Side-chain changes in an antibody Fv against a DUF551 protein

The target is a DUF551 domain-containing protein from Mesorhizobium, possibly a single domain of it. The site spans several strands and their adjoining loops, and mixes hydrophobic, polar and charged side chains.

Target sequence: MWNPIASAPFGPSLQLAVFDQDGVHVLVFPCRKESMGWKNAATGARVEVHPTHWRPWDPEKGDWDPVRNSH

Starting Fv: VH: EVQLVQSGAEVKKPGSSVKVSCKASGGTLRYYLVSWVRQAPGQGLEWMGGIILMASQINYAQKFQGRVTITADESTSTAYMELSSLRSEDTAVYYCARESLSWPDSGISWGQGTLVTVSS VL: NFMLTQPHSVSESPGKTVTISCTRSSGSIDRLGVYWYQQRPGSAPTTVIYRDDERPSGVPDRFSGSIDSSSNSASLTISGLKTEDEADYYCQSRDMSELSAVFGGGTKLTVL

The two are predicted to dock like this:
Amino acid sequence: MWNPIASAPFGPSLQLAVFDQDGVHVLVFPCRKESMGWKNAATGARVEVHPTHWRPWDPEKGDWDPVRNSH
Amino acid sequence: EVQLVQSGAEVKKPGSSVKVSCKASGGTLRYYLVSWVRQAPGQGLEWMGGIILMASQINYAQKFQGRVTITADESTSTAYMELSSLRSEDTAVYYCARESLSWPDSGISWGQGTLVTVSS
Amino acid sequence: NFMLTQPHSVSESPGKTVTISCTRSSGSIDRLGVYWYQQRPGSAPTTVIYRDDERPSGVPDRFSGSIDSSSNSASLTISGLKTEDEADYYCQSRDMSELSAVFGGGTKLTVL
């Protein structure tokens, strides 16, 4: 289940995605919302991305599959 | 299928640098993880680092940290790997690989490899 | 940092089934998936399994992948062995929290 980016919370690790006409493009590392953008939650590095959607980061196998939560 | 086309073989002297290119012919690198992997003669595959273009995220294997630089040019769909301070043990075939970050498009494709020979 | 251990070589007769193991030394093997690559002599690697058990288009269904969480290992299983399957096989596992990747040492498959 993907949520619009405007609802993204501060605090938890999130999986980010870009939805566009070509499909769903996912980041395969956890991100954390910062006051001025996004940070890689695993490394602390600044992330230069314009995400459209988010979901909670799940460190298990299903993180990669954009339809995992539709079951 | 999109082919990854790498630059040609190179012969280098110790202490110099090499820059290998990897072009996604007829495709893009935007929504992909591009990895660089090398293989010394008679040896296994060794991961060097990777780049996620859509997020400008770059990571290097600790062994190569400080000697490897991975970049990409989205407008030409080309990734680059530069290895500096070359030694004879850097003689290897260097591969790029591209993994889709998009659903439903999944899978990994490999470039043909670039032989870099470091000799005095 | 972790290591992936594969047997150095395996062999089996045409038509039979072989399993190549890949054991991870630390951290869970079932995090973001295990990848398997086939490399024939003189050629670039090709992907035969991604994300534990998925096959790329064009890879025969006699190639399959699995995970055994209890032994912290992955396996590549090739049934109905053909002489063309003779190659080196590498597993790869990732640490996605650090965006790093590790290859196993490779397994030479001989089909006799």
């Amino acid at each position: 289940m993907w949520n619009p980016i405007a609802s993204a919370p501060f605090g938890p690790s999130l999986q980010l995605a870009v939805f566009d006409q070509d499909g769903v493009h996912v980041l395969v590392f956890p991100c954390r919302k910062e006051s001025m953008g996004w940070k890689n939650a695993a490394t602390g590095a600044r992330v230069e991305v314009h995400p459209t959607h988010w979901r909670p980061w799940d460190p298990e196998k299903g993180d990669w599959d954009p339809v995992r939560n539709s079951h | 299928e999109v082919q990854l086309v790498q630059s040609g073989a190179e012969v280098k002297k110790p202490g110099s640098s090499v820059k290998v290119s990897c072009k996604a012919s007829g495709g893009t690198l935007r929504y992909y993880l591009v990895s660089w992997v090398r293989q010394a003669p008679g040896q296994g595959l060794e991961w060097m680092g990777g780049i996620i273009l859509m997020a400008s995220q770059i990571n290097y294997a600790q062994k190569f940290q400080g000697r490897v630089t991975i970049t990409a040019d989205e407008s030409t769909s080309t990734a680059y790997m530069e290895l500096s301070s070359l030694r004879s043990e850097d003689t290897a075939v260097y591969y790029c690989a591209r993994e889709s970050l998009s659903w439903p498009d999944s899978g990994i494709s490999w470039g043909q490899g670039t032989l870099v020979t470091v000799s005095s | 940092n972790f290591m992936l251990t594969q047997p150095h070589s395996v062999s089996e007769s045409p038509g039979k089934t072989v399993t190549i193991s890949c054991t991870r030394s630390s951290g869970s093997i079932d995090r973001l998936g295990v990848y398997w690559y086939q490399q024939r002599p003189g050629s670039a690697p090709t992907t035969v399994i991604y994300r534990d058990d998925e096959r790329p288009s064009g890879v025969p269904d006699r190639f399959s992948g699995s995970i055994d969480s209890s032994s912290n290992s992955a396996s590549l299983t090739i049934s109905g062995l053909k002489t063309e399957d003779e190659a080196d096989y590498y597993c790869q596992s990732r640490d996605m929290s650090e965006l790093s990747a590790v290859f196993g040492g490779g397994t030479k498959l001989t089909v006799l």

Every complex described here is a computed model, and every outcome is a prediction drawn from such models, not a measurement. Antibody residues are marked heavy or light and numbered sequentially along each chain. Each candidate is made from, and compared with, the parent sequence, meaning the best design so far.

1. Heavy Ile52, in CDR-H2, rests against target Phe29. What does heavy Ile52→Leu do? Result: The candidate ranks lower and is set aside. Leucine only grazes target Leu27 and Phe29, and heavy Gln57 loses its hydrogen bond to the backbone of target Arg46. The two side chains are equal in size, so the position of the branch probably matters for the fit.

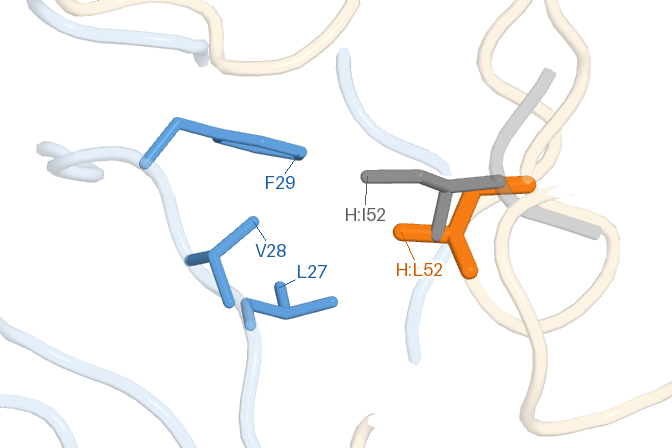
Heavy Ile52→Leu beside target Leu27, Val28 and Phe29, with the old side chain gray, the new one orange and target residues blue. Each close-up shows one of several predicted models, with close polar atoms joined by dashes; the discussion ignores those that don't recur across predictions.

2. Heavy Tyr31, in CDR-H1, hydrogen-bonds to target Asp20 and lies against His25, while light Leu99 has no steady target contact. How do heavy Tyr31→Asp and light Leu99→Asn fare together? Result: The pair ranks far worse and is dropped. The model cannot place this antibody reliably. Losing the ring and bringing a negative charge near target Asp20 is a plausible cause, but neither change is tested alone.

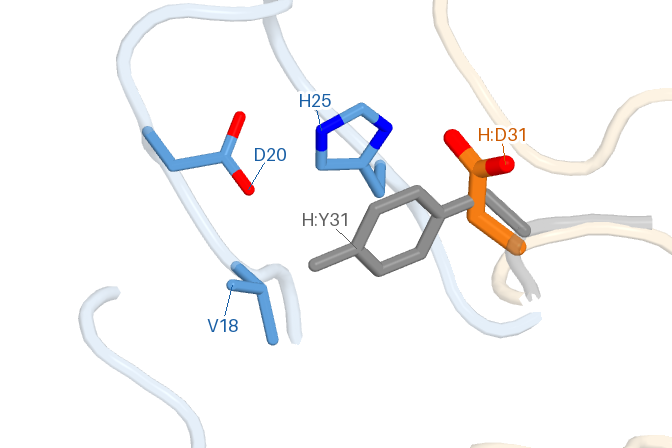
Heavy Tyr31→Asp, laid onto the parent's pose, with target Val18, Asp20 and His25.

3. Light Arg51, in CDR-L2, lies against target Trp64. What follows from light Arg51→Trp? Result: Predicted affinity decreases sharply, so arginine stays. No dependable pose emerges to show the new contacts. A rigid, neutral ring may be a poor substitute for a flexible, positive side chain beside this acidic target loop.

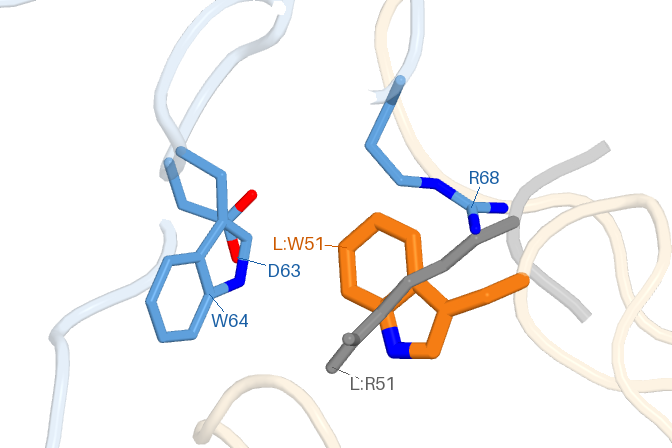
Light Arg51→Trp with target Asp63, Trp64 and Arg68.

4. Light Asp52 makes no consistent contact with the target. Does light Asp52→Tyr alter the ranking? Result: It ranks about the same, and the parent sequence stands. Tyrosine just brushes target Arg68. Elsewhere, light Arg51 gains packing and a salt bridge with target Asp65, heavy Met54 shifts from target Val18 to Val26, and light Met96 leaves target Val28. These gains and losses may cancel.

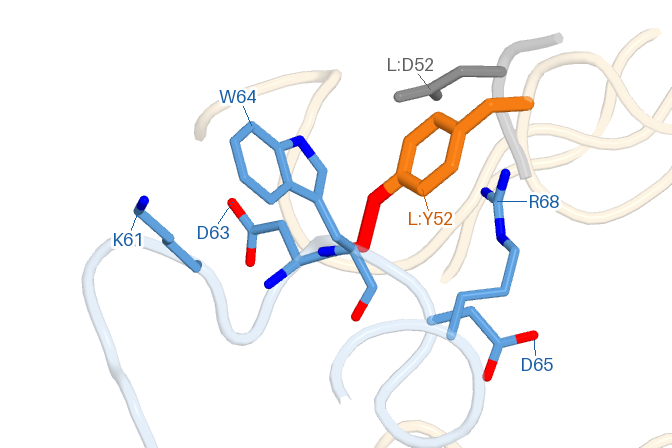
Light Asp52→Tyr with target Asp63, Trp64, Asp65 and Arg68.

5. Heavy Trp103, in CDR-H3, forms a backbone hydrogen bond with target Val24 and contacts Pro66 and Val67. What is the effect of heavy Trp103→Ile? Result: The candidate is predicted to bind more tightly and becomes the parent sequence. Isoleucine keeps the backbone bond and settles against target Val24 and Trp64, while heavy Met54 trades target Val18 for Val26. A compact hydrophobic side chain may fit more easily beside the target strand.

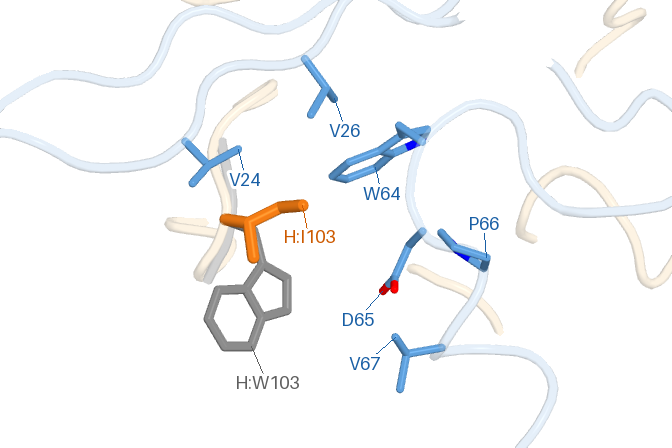
Heavy Trp103→Ile with target Val24, Trp64, Pro66 and Val67.

6. Light Gly33, in CDR-L1, lightly touches target Arg68. How does light Gly33→Gln compare? Result: The change is predicted to be harmless but brings no gain, and it is not kept. Glutamine only skims target Trp64, which suggests that the added side chain finds little to hold.

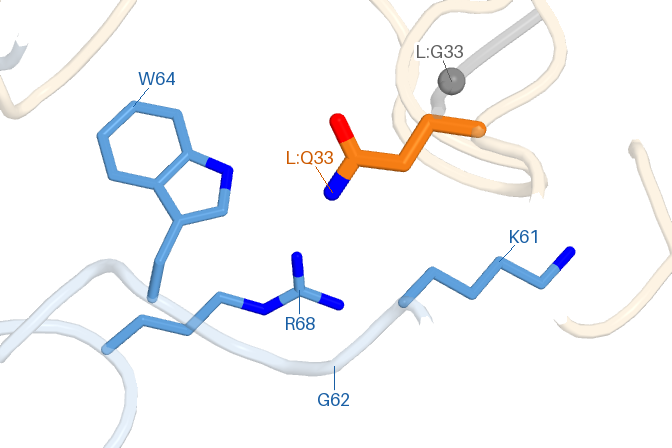
Light Gly33→Gln with target Lys61, Gly62, Trp64 and Arg68.

7. Light Asp30 has no steady target partner, and light Leu32 sits against target Asp63. What happens with light Asp30→Gly plus light Leu32→Phe? Result: The candidate ranks higher, and both changes carry forward. Each new residue makes only glancing contact with target Trp64, and light Leu99 loses a contact it has in the parent with target Phe29, so the contacts do not explain the gain. Removing a negative charge near an acidic target loop, or letting CDR-L1 bend differently, might contribute.

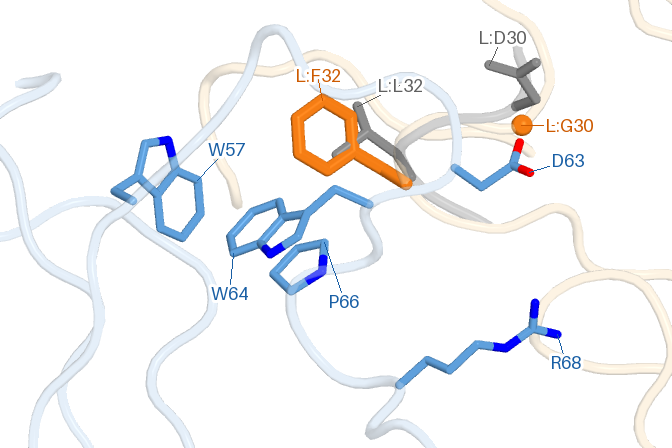
Light Asp30→Gly and Leu32→Phe with target Trp57, Asp63, Trp64 and Pro66.

8. Light Phe32 scarcely reaches target Trp64. What does the reversal, light Phe32→Leu, show? Result: The ranking is essentially unchanged, and phenylalanine stays. Leucine touches target Trp64 just as lightly. Since either residue serves here, light Asp30→Gly is the likelier source of the preceding gain.

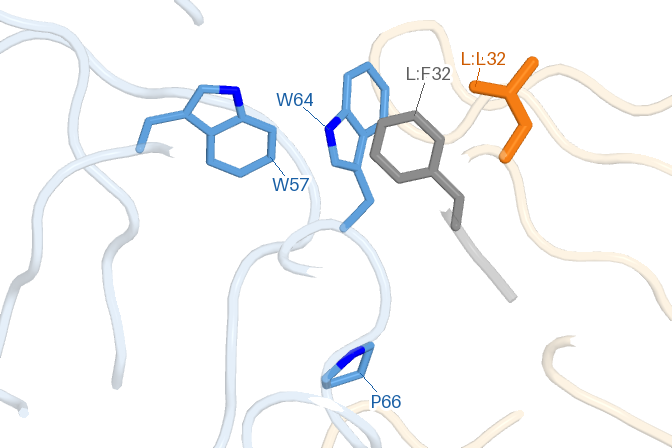
Light Phe32→Leu with target Trp57, Trp64 and Pro66.

9. Light Arg31 hydrogen-bonds to the backbone of target Pro59 and leans on Glu60. Where does light Arg31→Lys rank? Result: It is about level with the parent sequence, which is retained. Lysine brushes the target loop from Pro59 to Trp64, and light Arg51 loses a backbone hydrogen bond to target Arg68. Keeping the positive charge may be enough, or these bonds may contribute little.

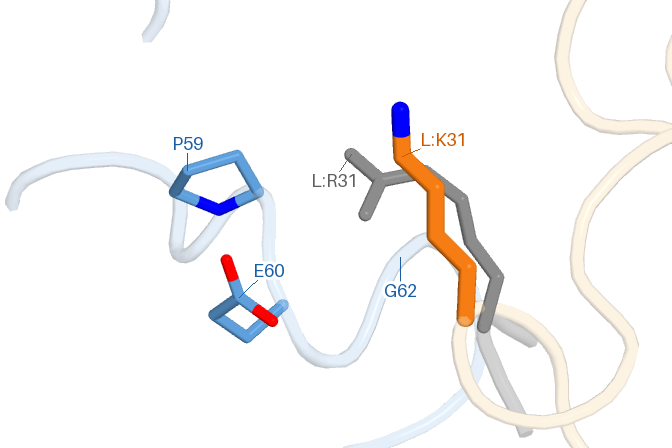
Light Arg31→Lys, with the parent laid onto the new pose, beside target Pro59, Glu60 and Gly62.

10. Heavy Leu101, in CDR-H3, shares a backbone hydrogen bond with target Val26 and rests its side chain on Val28. What comes of heavy Leu101→Gln? Result: The candidate is predicted to bind much more weakly and is discarded. Its pose is too uncertain to read. A polar amide is probably a poor partner for these valines, whose side chains offer no hydrogen bonds.

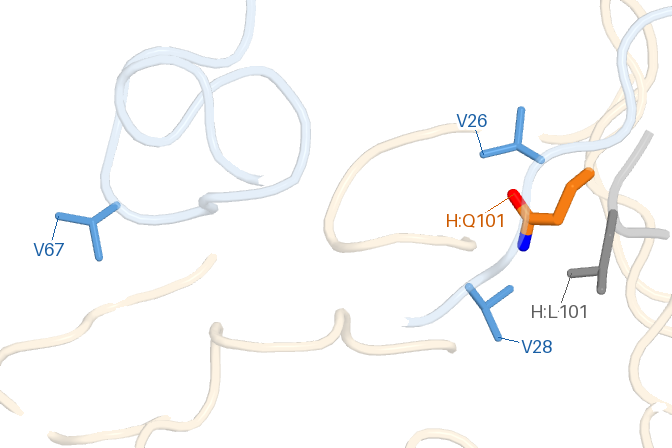
Heavy Leu101→Gln with target Val26, Val28 and Val67.

11. At the same contact with target Val26 and Val28, how does heavy Leu101→Trp fare? Result: It also ranks far lower, so leucine remains. Tryptophan preserves both contacts, while light Arg51 gains a salt bridge to target Asp65 and heavy Met54 loses its contact with target Val26. These shifts do not account for so large a fall. Together, the two candidates suggest that the position needs both hydrophobicity and moderate size.

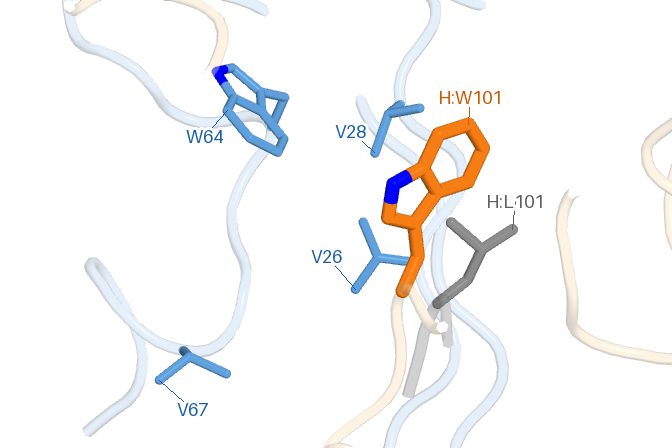
Heavy Leu101→Trp with target Val26, Val28, Trp64 and Val67.

12. Light Glu98, in CDR-L3, has only faint contact with target Ala42 and Thr43. What does light Glu98→Phe do? Result: Predicted affinity increases, and this candidate becomes the parent sequence. The ring nestles among target Phe29, Pro30, Trp57 and Trp64. Light Arg31 gains a backbone hydrogen bond to target Trp64, light Arg51 a salt bridge to target Asp65, and light Leu99 a contact with target Phe29. Phenylalanine likely covers an aromatic patch that a carboxylate suits poorly, and it may steady the neighboring loops.

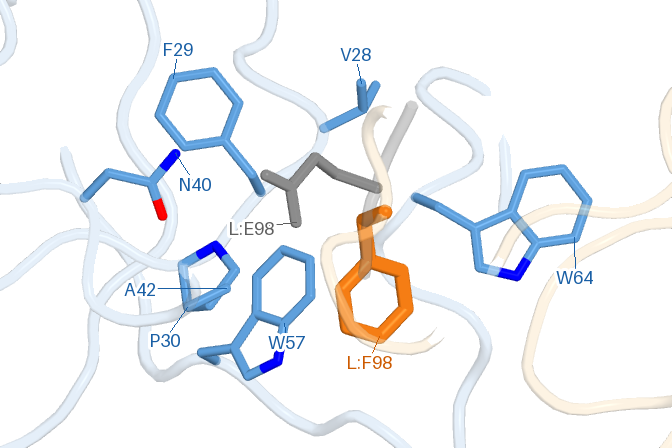
Light Glu98→Phe with target Phe29, Pro30, Ala42, Trp57 and Trp64.

13. Light Leu99 now lies against target Phe29. How does light Leu99→Ile compare? Result: Predicted affinity holds about steady, and leucine is kept. Isoleucine makes the same contact, so this position appears less sensitive to branching than heavy position 52.

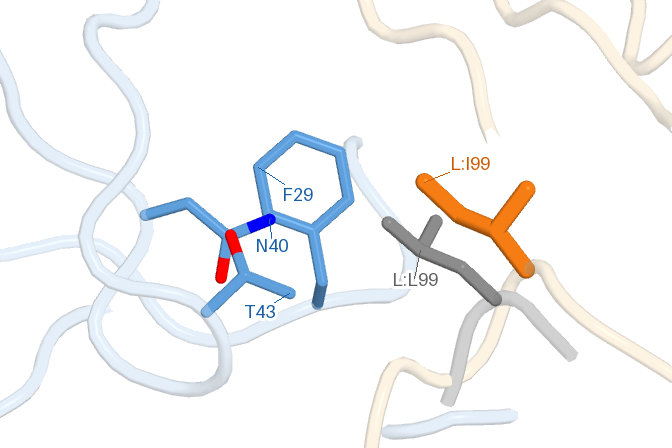
Light Leu99→Ile with target Phe29, Asn40 and Thr43.

14. Heavy Tyr31 still bonds to target Asp20 and rests on His25, and heavy Asp105 contacts target Val67. What follows from heavy Tyr31→Phe with heavy Asp105→Glu? Result: The pair is predicted to be harmful and is not adopted. Phenylalanine stays against target His25 but lacks the hydroxyl that bonds to Asp20. Glutamate still reaches target Val67, although heavy Ile103 loses its own contact there. The missing hydrogen bond is a plausible cause, but the two changes cannot be separated.

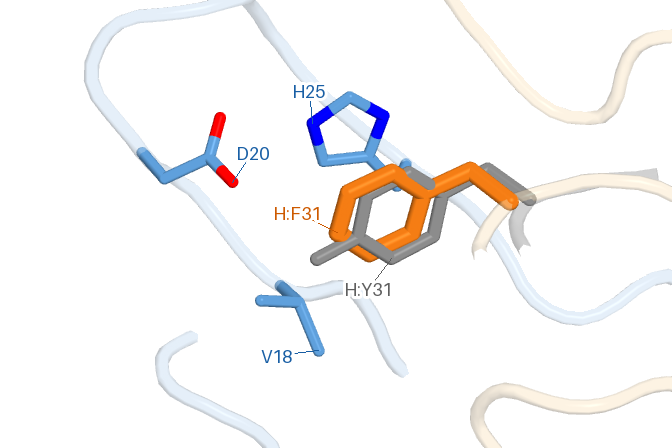
Heavy Tyr31→Phe with target Val18, Asp20 and His25.

15. Light Met96, in CDR-L3, now just grazes target Ala42. What is the effect of light Met96→Ser? Result: The candidate ranks about equally, leaving the parent sequence in place. Serine has the same marginal contact, so methionine's bulk seems to add little here.

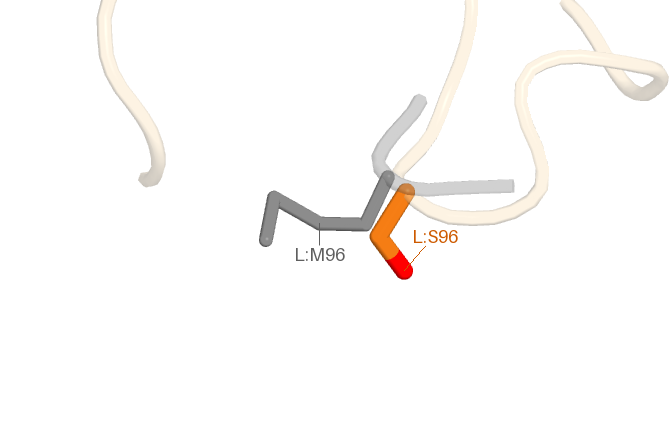
Light Met96→Ser, with no target residue close enough to be drawn.

The best design overall is candidate 12, which carries heavy Trp103→Ile and light Asp30→Gly, Leu32→Phe and Glu98→Phe. It ranks far better than the starting Fv, and its interface is predicted with moderate confidence.

Final Fv: VH: EVQLVQSGAEVKKPGSSVKVSCKASGGTLRYYLVSWVRQAPGQGLEWMGGIILMASQINYAQKFQGRVTITADESTSTAYMELSSLRSEDTAVYYCARESLSIPDSGISWGQGTLVTVSS VL: NFMLTQPHSVSESPGKTVTISCTRSSGSIGRFGVYWYQQRPGSAPTTVIYRDDERPSGVPDRFSGSIDSSSNSASLTISGLKTEDEADYYCQSRDMSFLSAVFGGGTKLTVL

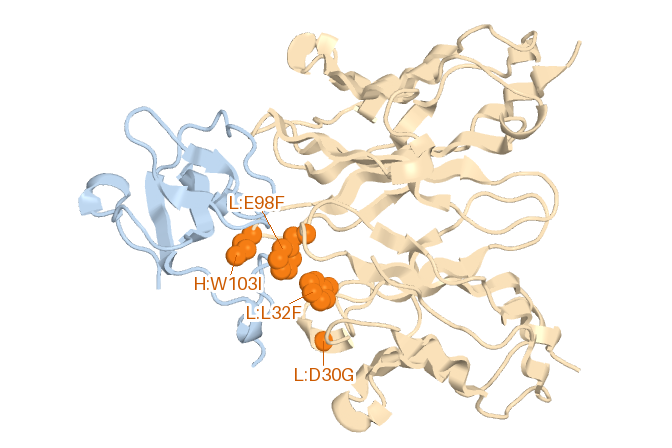
The whole final complex, with the target pale blue, the antibody pale orange and the side chains that differ from the start as orange spheres.

On the heavy chain, the predictions favor a CDR-H3 that pairs its backbone with target Val24 and Val26 and carries medium-sized aliphatic side chains. Heavy Leu101 covers target Val28, and heavy Ile103 lies against target Pro66 and Val67 in the final model. They also favor heavy Ile52 against target Phe29 and, less certainly, heavy Tyr31 with its hydroxyl bonded to target Asp20. Heavy Met54, Ala55, Gln57 and Ser102 add packing and hydrogen bonds, but no candidate varies them.

On the light chain, the predictions favor phenylalanine at position 98, among target Phe29, Pro30, Trp57 and Trp64, and arginine at 51, beside target Trp64 and Asp65. Glycine appears preferable to aspartate at light position 30, while light positions 31, 32, 33, 52, 96 and 99 tolerate the single changes tried. The changes to avoid are glutamine or tryptophan at heavy 101, leucine at heavy 52, tryptophan at light 51 and probably the loss of tyrosine at heavy 31.